The target is a pentapeptide repeat-containing protein from Nostocaceae.

Target sequence: MSQHLSSKELGELFFEIDSQPSLKLSELAKTAGLSLAEDYIGADLSDEDLSEDNLSNANFTGANLSNAKLHKTNLSGAILNNADLRNANLSDSNLSDTDLSNANLSGANLFHANLNNSNLKNANLRLR

Starting binder sequence: SKEEKIKETRERYEKDAELILKILRHNLSRGHPLYSKEEIEEIKKEFDKSIDQKIEELKKKLEQ

Predicted complex (target, then binder):
Amino acid sequence: MSQHLSSKELGELFFEIDSQPSLKLSELAKTAGLSLAEDYIGADLSDEDLSEDNLSNANFTGANLSNAKLHKTNLSGAILNNADLRNANLSDSNLSDTDLSNANLSGANLFHANLNNSNLKNANLRLR
Amino acid sequence: SKEEKIKETRERYEKDAELILKILRHNLSRGHPLYSKEEIEEIKKEFDKSIDQKIEELKKKLEQ
């Protein structure tokens, strides 16, 4: 079960994290008691900047990652089944061992992405 | 400029806070709540207070 912080405790912890130059989704998971395995299923992460984060083994089943910046992001082992990745920037990302089945990757930038052992069954890779 | 830095810093804090709130609301709506609707609104108020406090600290620092 995810750790539950009171609203006051979470507000105070947010203050400590705000001293960093940028927040990463992996850090927000820790801060808010969110689990990469459970709490991002179906989430709307469209247009978010998730570049250079470590999101290995995260569960993004059915998530909206359209237009997300995922440049140099570690997504190894992530579950992206049915994810919307339209026009996402996945350049130089690690997508090894991912489940991308039924994902929509149309328009995604996959330049230099590592797709070793990824499952792309029924993924949409059209340019439009 | 001092004014531009204050604006950019507030925008960054607000963007981070809204991402957390969006995910909390998403999990509430899909039946996996970490927090109730009422708790999420209180969290928003605490984030707003924390942002205001940090911005006031930044303004004081830049006025040296």

All structures and binding effects here are model predictions, and experiments might show something different.

What happens when the binder's second helix takes the changes E39I and K54Y?

Prediction: The modelled interaction gets weaker. In the starting design, our first reference, Glu39 only grazes target His4 and Ser7, while Lys54 rests against target Phe15. Both flexible, charged side chains give way to bulky, uncharged ones, but the candidate has no reliable pose to show which matters.

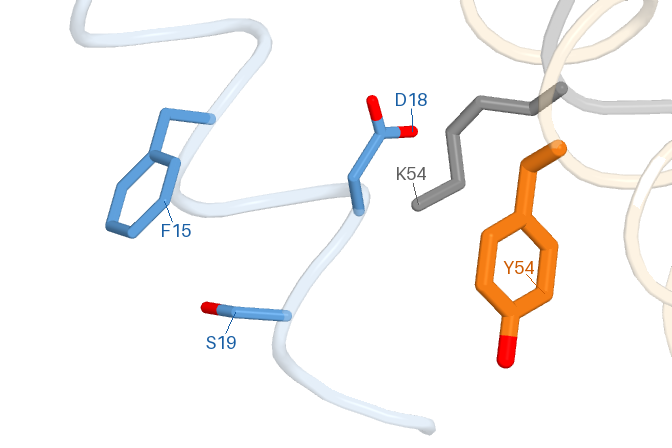
K54Y near target Phe15, Asp18 and Ser19, with the old side chain in gray, the new one in orange and target residues in blue. The close-ups each come from a single predicted structure, whose polar contacts are dashed; some don't hold up in repeat predictions, and the text doesn't count them.

What about reversing charges on that helix with E39K and E42K?

Prediction: This candidate underperforms in silico, and its placement is uncertain. Binder Glu42 normally leans on target Ser7, with Glu39 close by. Neither forms a salt bridge with the target, so the old contacts do not readily explain the loss.

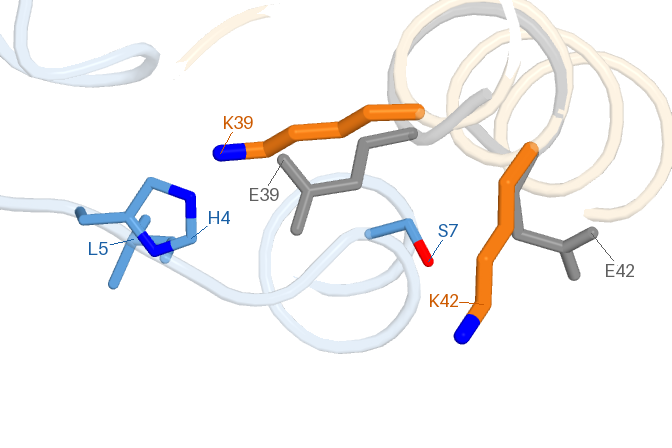
E39K and E42K laid onto the reference pose, near target His4, Leu5 and Ser7.

How does L34E, in the binder's loop, affect the complex?

Prediction: The computed interaction weakens. Binder Leu34 sits against the target's Ser2 and its own Leu34, and makes a backbone hydrogen bond to target His4. No dependable pose emerges for glutamate, but a charge is plausibly a poor substitute for leucine-to-leucine packing.

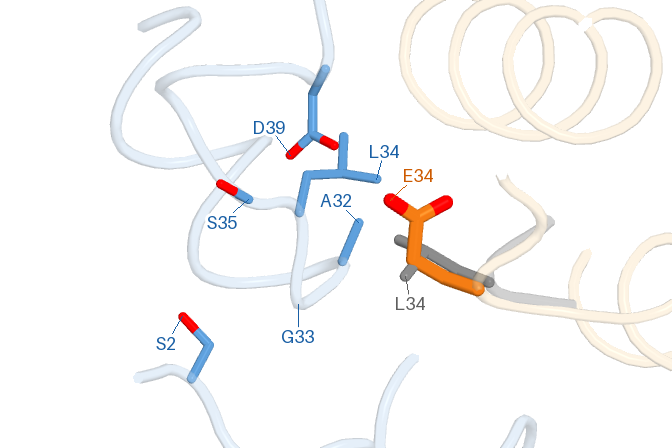
L34E beside target Ser2, Leu34 and Asp39.

What does the larger ring of Y13W do in the first helix?

Prediction: It underperforms the reference in silico. Binder Tyr13 just brushes target Phe14 and Asp18. Tryptophan may be too bulky and rigid here, though the candidate cannot be placed well enough to confirm a clash.

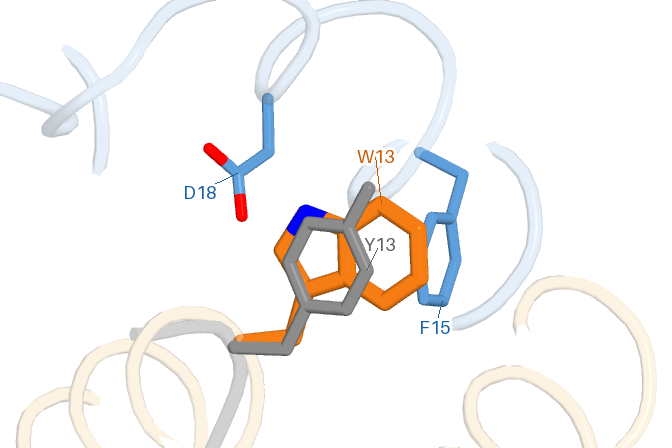
Y13W near target Phe15 and Asp18.

How does the binder fare with Y35S and S50Q?

Prediction: The modelled interaction is weaker, with no trustworthy pose. Binder Tyr35 covers target His4, Leu5 and Leu10 and hydrogen-bonds to the Leu5 backbone, a spread serine could hardly match. Binder Ser50 bonds to the backbone of target Gly11, where glutamine may be too long. Either change could be responsible.

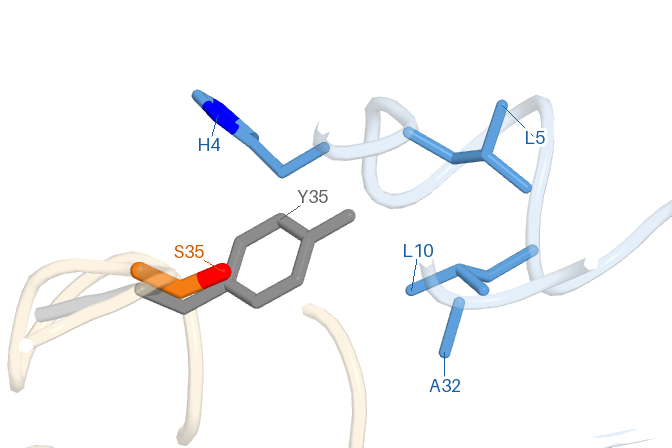
Y35S among target His4, Leu5, Leu10 and Ala32.

Suppose the first helix gains bulk through A17I and H26W. What follows?

Prediction: Predicted binding weakens, and the pose is unresolved. In the reference, Ala17 lies against target Phe14, while His26 fits along target Gly42 and Ala43 and hydrogen-bonds to the backbone of Ile41 and Ala43. Larger side chains might crowd either spot, and tryptophan lacks histidine's hydrogen-bond acceptor.

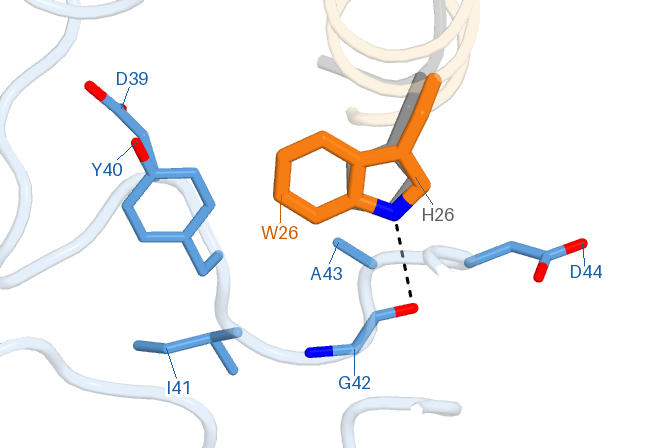
H26W beside the target loop from Asp39 to Asp44.

What is the effect of K15D with L19D?

Prediction: The pair underperforms in silico and yields no reliable pose. Binder Lys15 skims target Glu48, and Leu19 presses on target Leu28 and Glu48. Aspartates here could repel Glu48 while giving up nonpolar contact with Leu28.

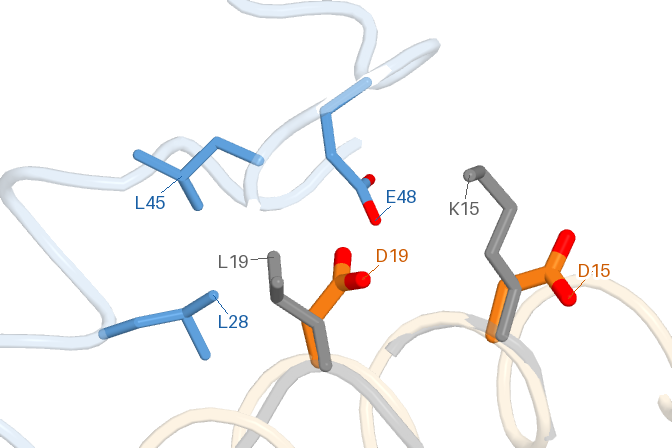
K15D and L19D laid onto the reference pose, near target Leu28, Leu45 and Glu48.

Where do R30K and E57M leave the design?

Prediction: The modelled interaction is about the same. Binder Arg30 hydrogen-bonds to the backbone of target Glu38, whereas lysine finds no lasting partner. Met57 settles on target Phe15, which Glu57 hardly reaches. Elsewhere, binder Lys54 gains contact with target Phe14, and binder Asn27 loses its bond to the target's Asp39 backbone. These shifts may cancel, and the starting design remains the reference.

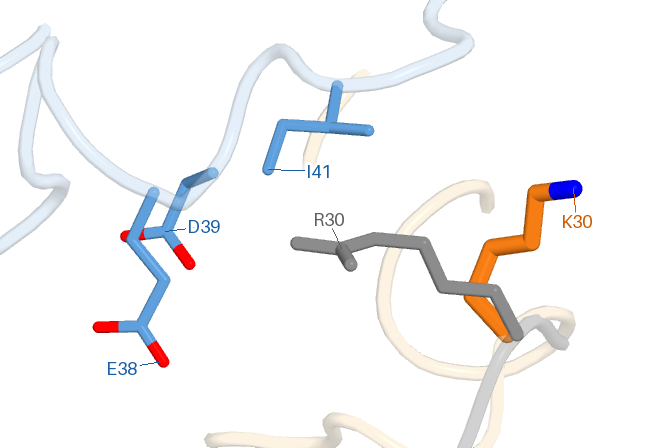
R30K near target Glu38, Asp39 and Ile41.

What comes of combining Y13M and I23Q in the first helix?

Prediction: The modelled interaction gets stronger. Flexible Met13 packs against target Phe14, which tyrosine only brushed. Gln23 keeps isoleucine's contacts with target Leu34 and Tyr40, and its amide adds a hydrogen bond to the target's Asp39 backbone. Nearby, binder Lys22 switches its salt bridge from target Glu48 to Asp44. Either change could supply the gain, and both are carried into the new reference.

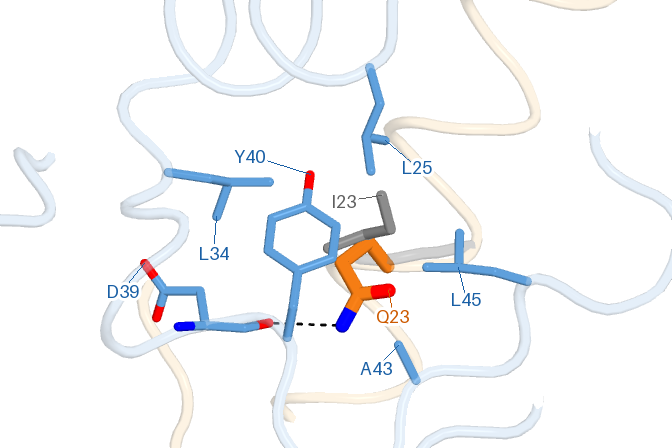
I23Q among target Leu34, Asp39 and Tyr40.

How does trimming a side chain with D16A play out?

Prediction: The candidate outperforms the reference in silico by a wide margin. Binder Asp16 hydrogen-bonds to target Ser22 and the Leu23 backbone, but also holds its charge against nonpolar Phe14 and Leu28. Alanine gives up those bonds and nestles against Phe14 and Leu23, while binder Ile20 regains contact with target Phe14. The likely lesson is that stripping water from a carboxylate here costs more than its hydrogen bonds repay. D16A joins the reference.

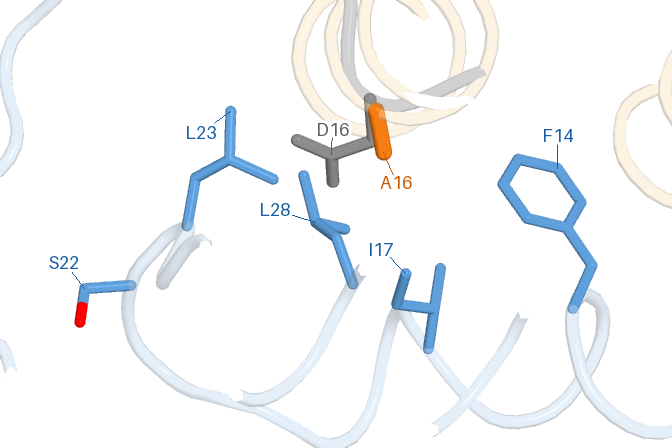
D16A among target Phe14, Ser22, Leu23 and Leu28.

What happens with L19E and F47W, one in each helix?

Prediction: The computed interaction becomes far weaker, with no credible pose. Position 19 again brings a negative charge toward target Leu28 and Glu48. Binder Phe47 lies on target Leu10 and Phe14, where tryptophan may not fit. Their separate effects are unknown.

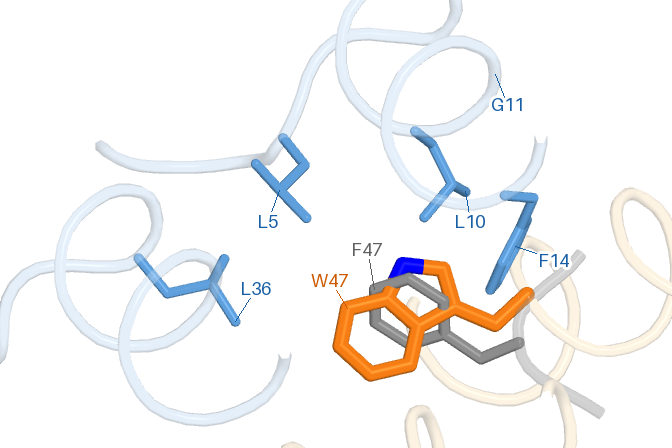
F47W near target Leu10, Gly11 and Phe14.

How do the positive charges of L19K and S50R compare with the reference?

Prediction: They underperform in silico. Binder Lys19 keeps contact with target Leu28 and forms a salt bridge to Glu48, but binder Lys15 loses its own bridge to that residue. Arg50 touches target Gly11 without serine's backbone hydrogen bond or its contact with Phe15. Binder Ile51 and Gln53 also lose contact with target Phe14 and Phe15, respectively, suggesting that arginine may crowd the second helix away.

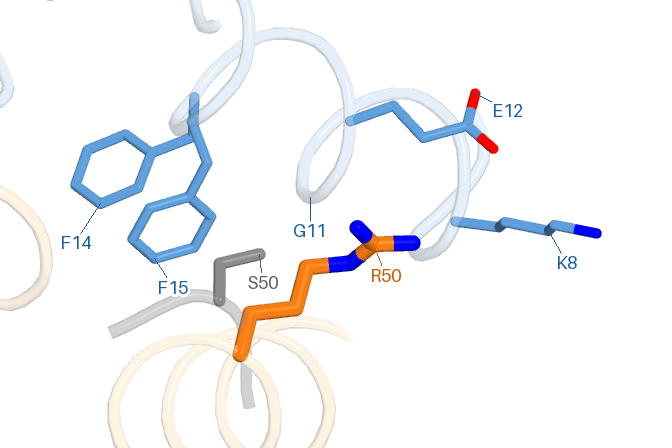
S50R near target Gly11, Phe14 and Phe15.

What do the neighboring changes Q23P and L24Y produce?

Prediction: The modelled interaction gets much weaker. Pro23 still touches target Leu34 and Tyr40 but loses glutamine's bond to the Asp39 backbone. Tyr24 retains leucine's contact with target Leu34, reaches Leu10 and bonds to the Ala32 backbone. The contacts alone hardly explain so large a drop; proline, which lacks a backbone NH, may destabilize the helix.

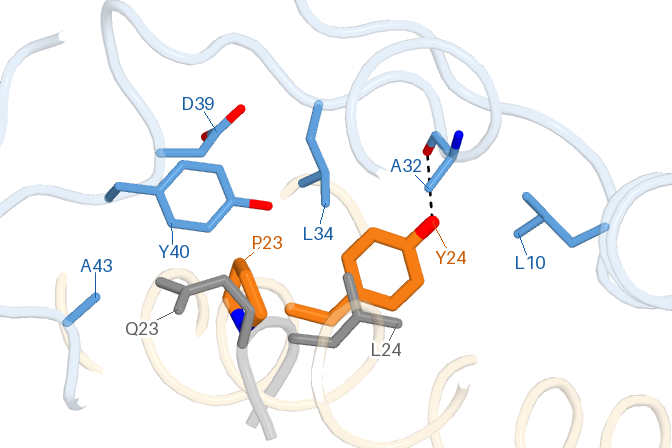
Q23P and L24Y near target Leu10, Ala32, Leu34, Asp39 and Tyr40.

Does E4K, near the binder's N-terminus, make a difference?

Prediction: The computed interaction is essentially unchanged. Neither glutamate nor lysine makes steady contact with the target, which probably explains why the charge matters little. The reference stands.

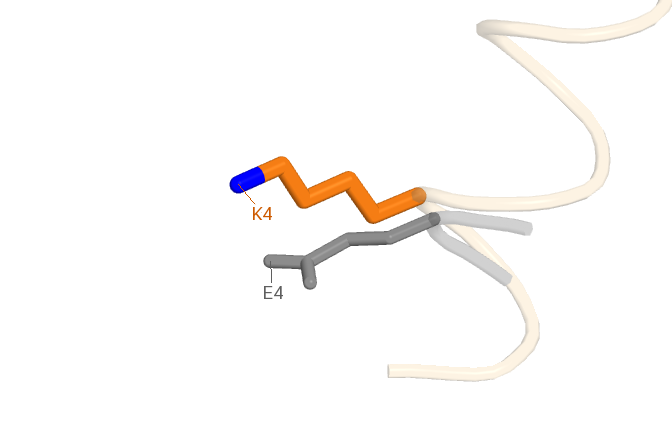
E4K, with no target residue close enough to be drawn.

And what of D52E in the second helix?

Prediction: It performs on a par with the reference in silico and is not kept. The charge is preserved, and neither side chain engages the target. Binder Lys54 loses contact with target Asp18 at no evident cost.

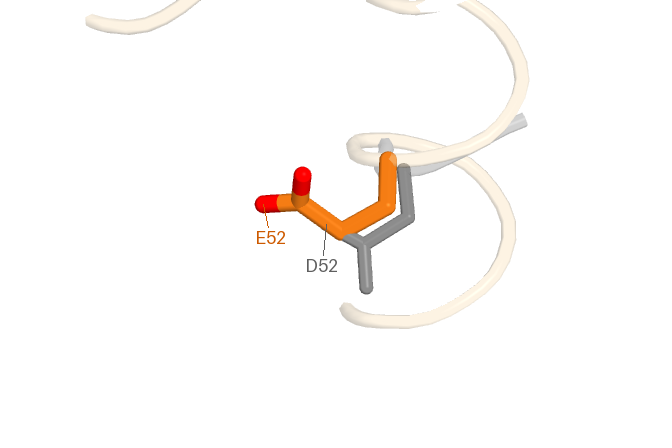
D52E, with no target residue near enough to be shown.

How does the interface respond to L24A and R30L?

Prediction: Modelled binding holds roughly steady. Ala24 gives up contact with target Leu34, and Leu30 trades arginine's bond to the target's Glu38 backbone for a light touch on Ile41. New contacts, from binder Ala16 to target Leu28 and binder Glu39 to target His4, may compensate. Neither change is adopted.

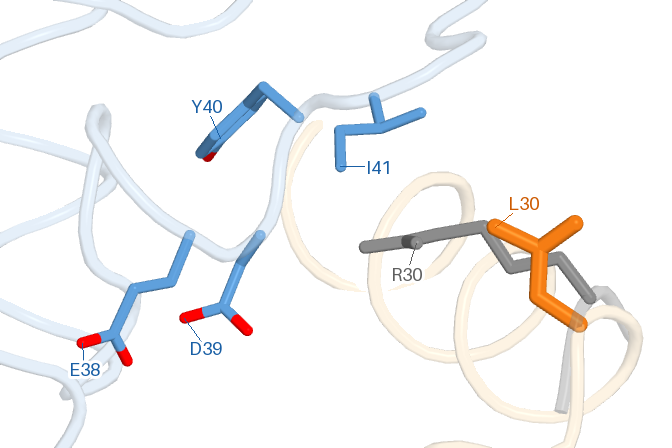
R30L near target Glu38, Asp39, Tyr40 and Ile41.

What results from R30Y together with F47L?

Prediction: This candidate outperforms the reference in silico. In place of arginine's bond to the target's Glu38 backbone, Tyr30 both packs against target Ile41 and hydrogen-bonds to its backbone, which neither lysine nor leucine did. Leu47 preserves phenylalanine's contacts with target Leu10 and Phe14 using less bulk. Binder Arg12 also gains contacts with target Ser19 and Pro21. The credit cannot be divided, and both changes enter the reference.

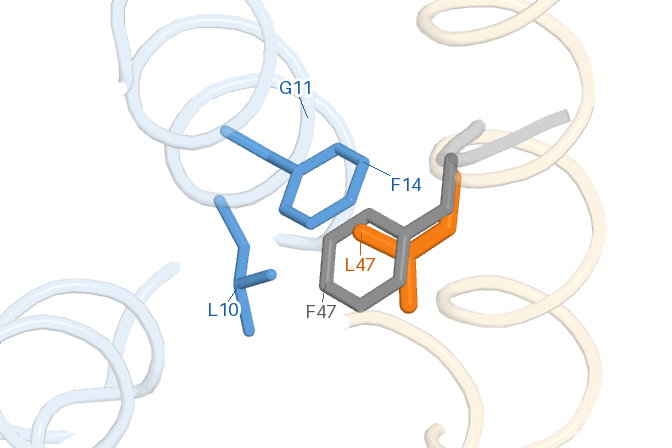
F47L beside target Leu10, Gly11 and Phe14.

What is the outcome of K15E with I43V?

Prediction: The modelled interaction weakens sharply, and no convincing pose remains. Binder Lys15 forms a salt bridge with target Glu48, an attraction glutamate would turn into repulsion. Valine may also cover target Ser7 and Leu10 less fully than Ile43 does. The charge reversal is a plausible culprit, but it is not tested alone.

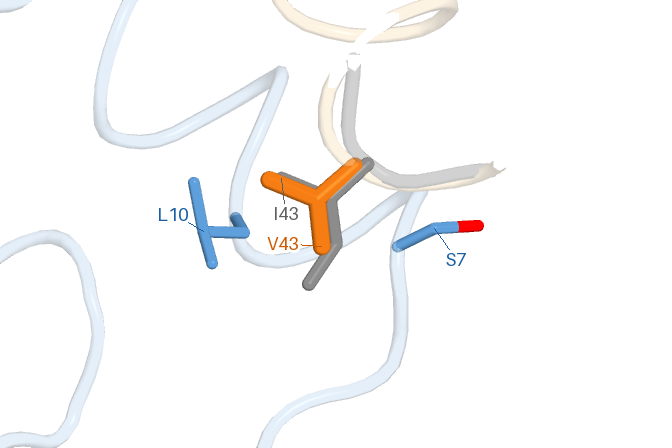
I43V laid onto the reference pose, next to target Ser7 and Leu10.

The best design carries Y13M, D16A, I23Q, R30Y and F47L. It far outperforms the starting design in silico, and its interface is predicted with confidence.

Final binder sequence: SKEEKIKETRERMEKAAELILKQLRHNLSYGHPLYSKEEIEEIKKELDKSIDQKIEELKKKLEQ

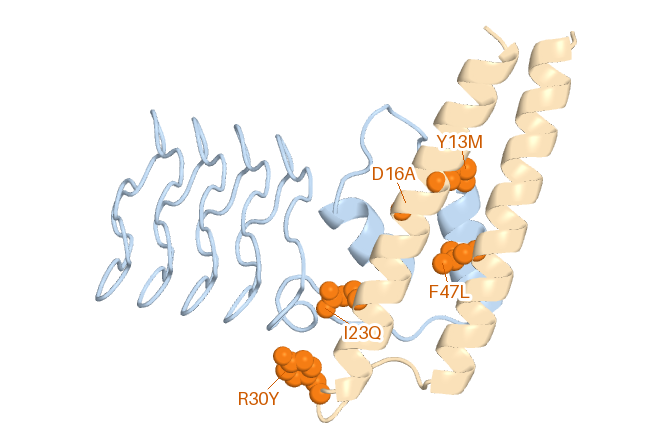
The final complex, with the target in pale blue, the binder in pale orange and side chains that differ from the start as orange spheres.

For this target, the predictions favor nonpolar side chains of modest size against its Leu10, Phe14, Leu23 and Leu28. Binder Met13, Ala16, Leu19, Ile20, Ile43, Leu47 and Ile51 provide that surface. The clearest evidence is at position 16, where alanine is strongly preferred to aspartate. In the binder's loop, Leu34 and Tyr35 cover the target's N-terminal stretch and appear worth keeping.

Around this core, the predictions favor side chains that hydrogen-bond to the target's backbone: Gln23, His26, Asn27 and Tyr30 along its Asp39 to Gly42 loop, Arg12 at its Ser19 and Gln20, and a small Ser50 at its Gly11. Binder Lys15 and Lys22 supply positive charge opposite target Glu48 and Asp44, while positions 4 and 52 tolerate the changes tried.

The predictions argue against glutamate at binder position 34 and tryptophan at 13. With less certainty, because these changes come in pairs, they also disfavor acids at 15, charge at 19, proline at 23, tryptophan at 26 or 47, and long side chains at 50.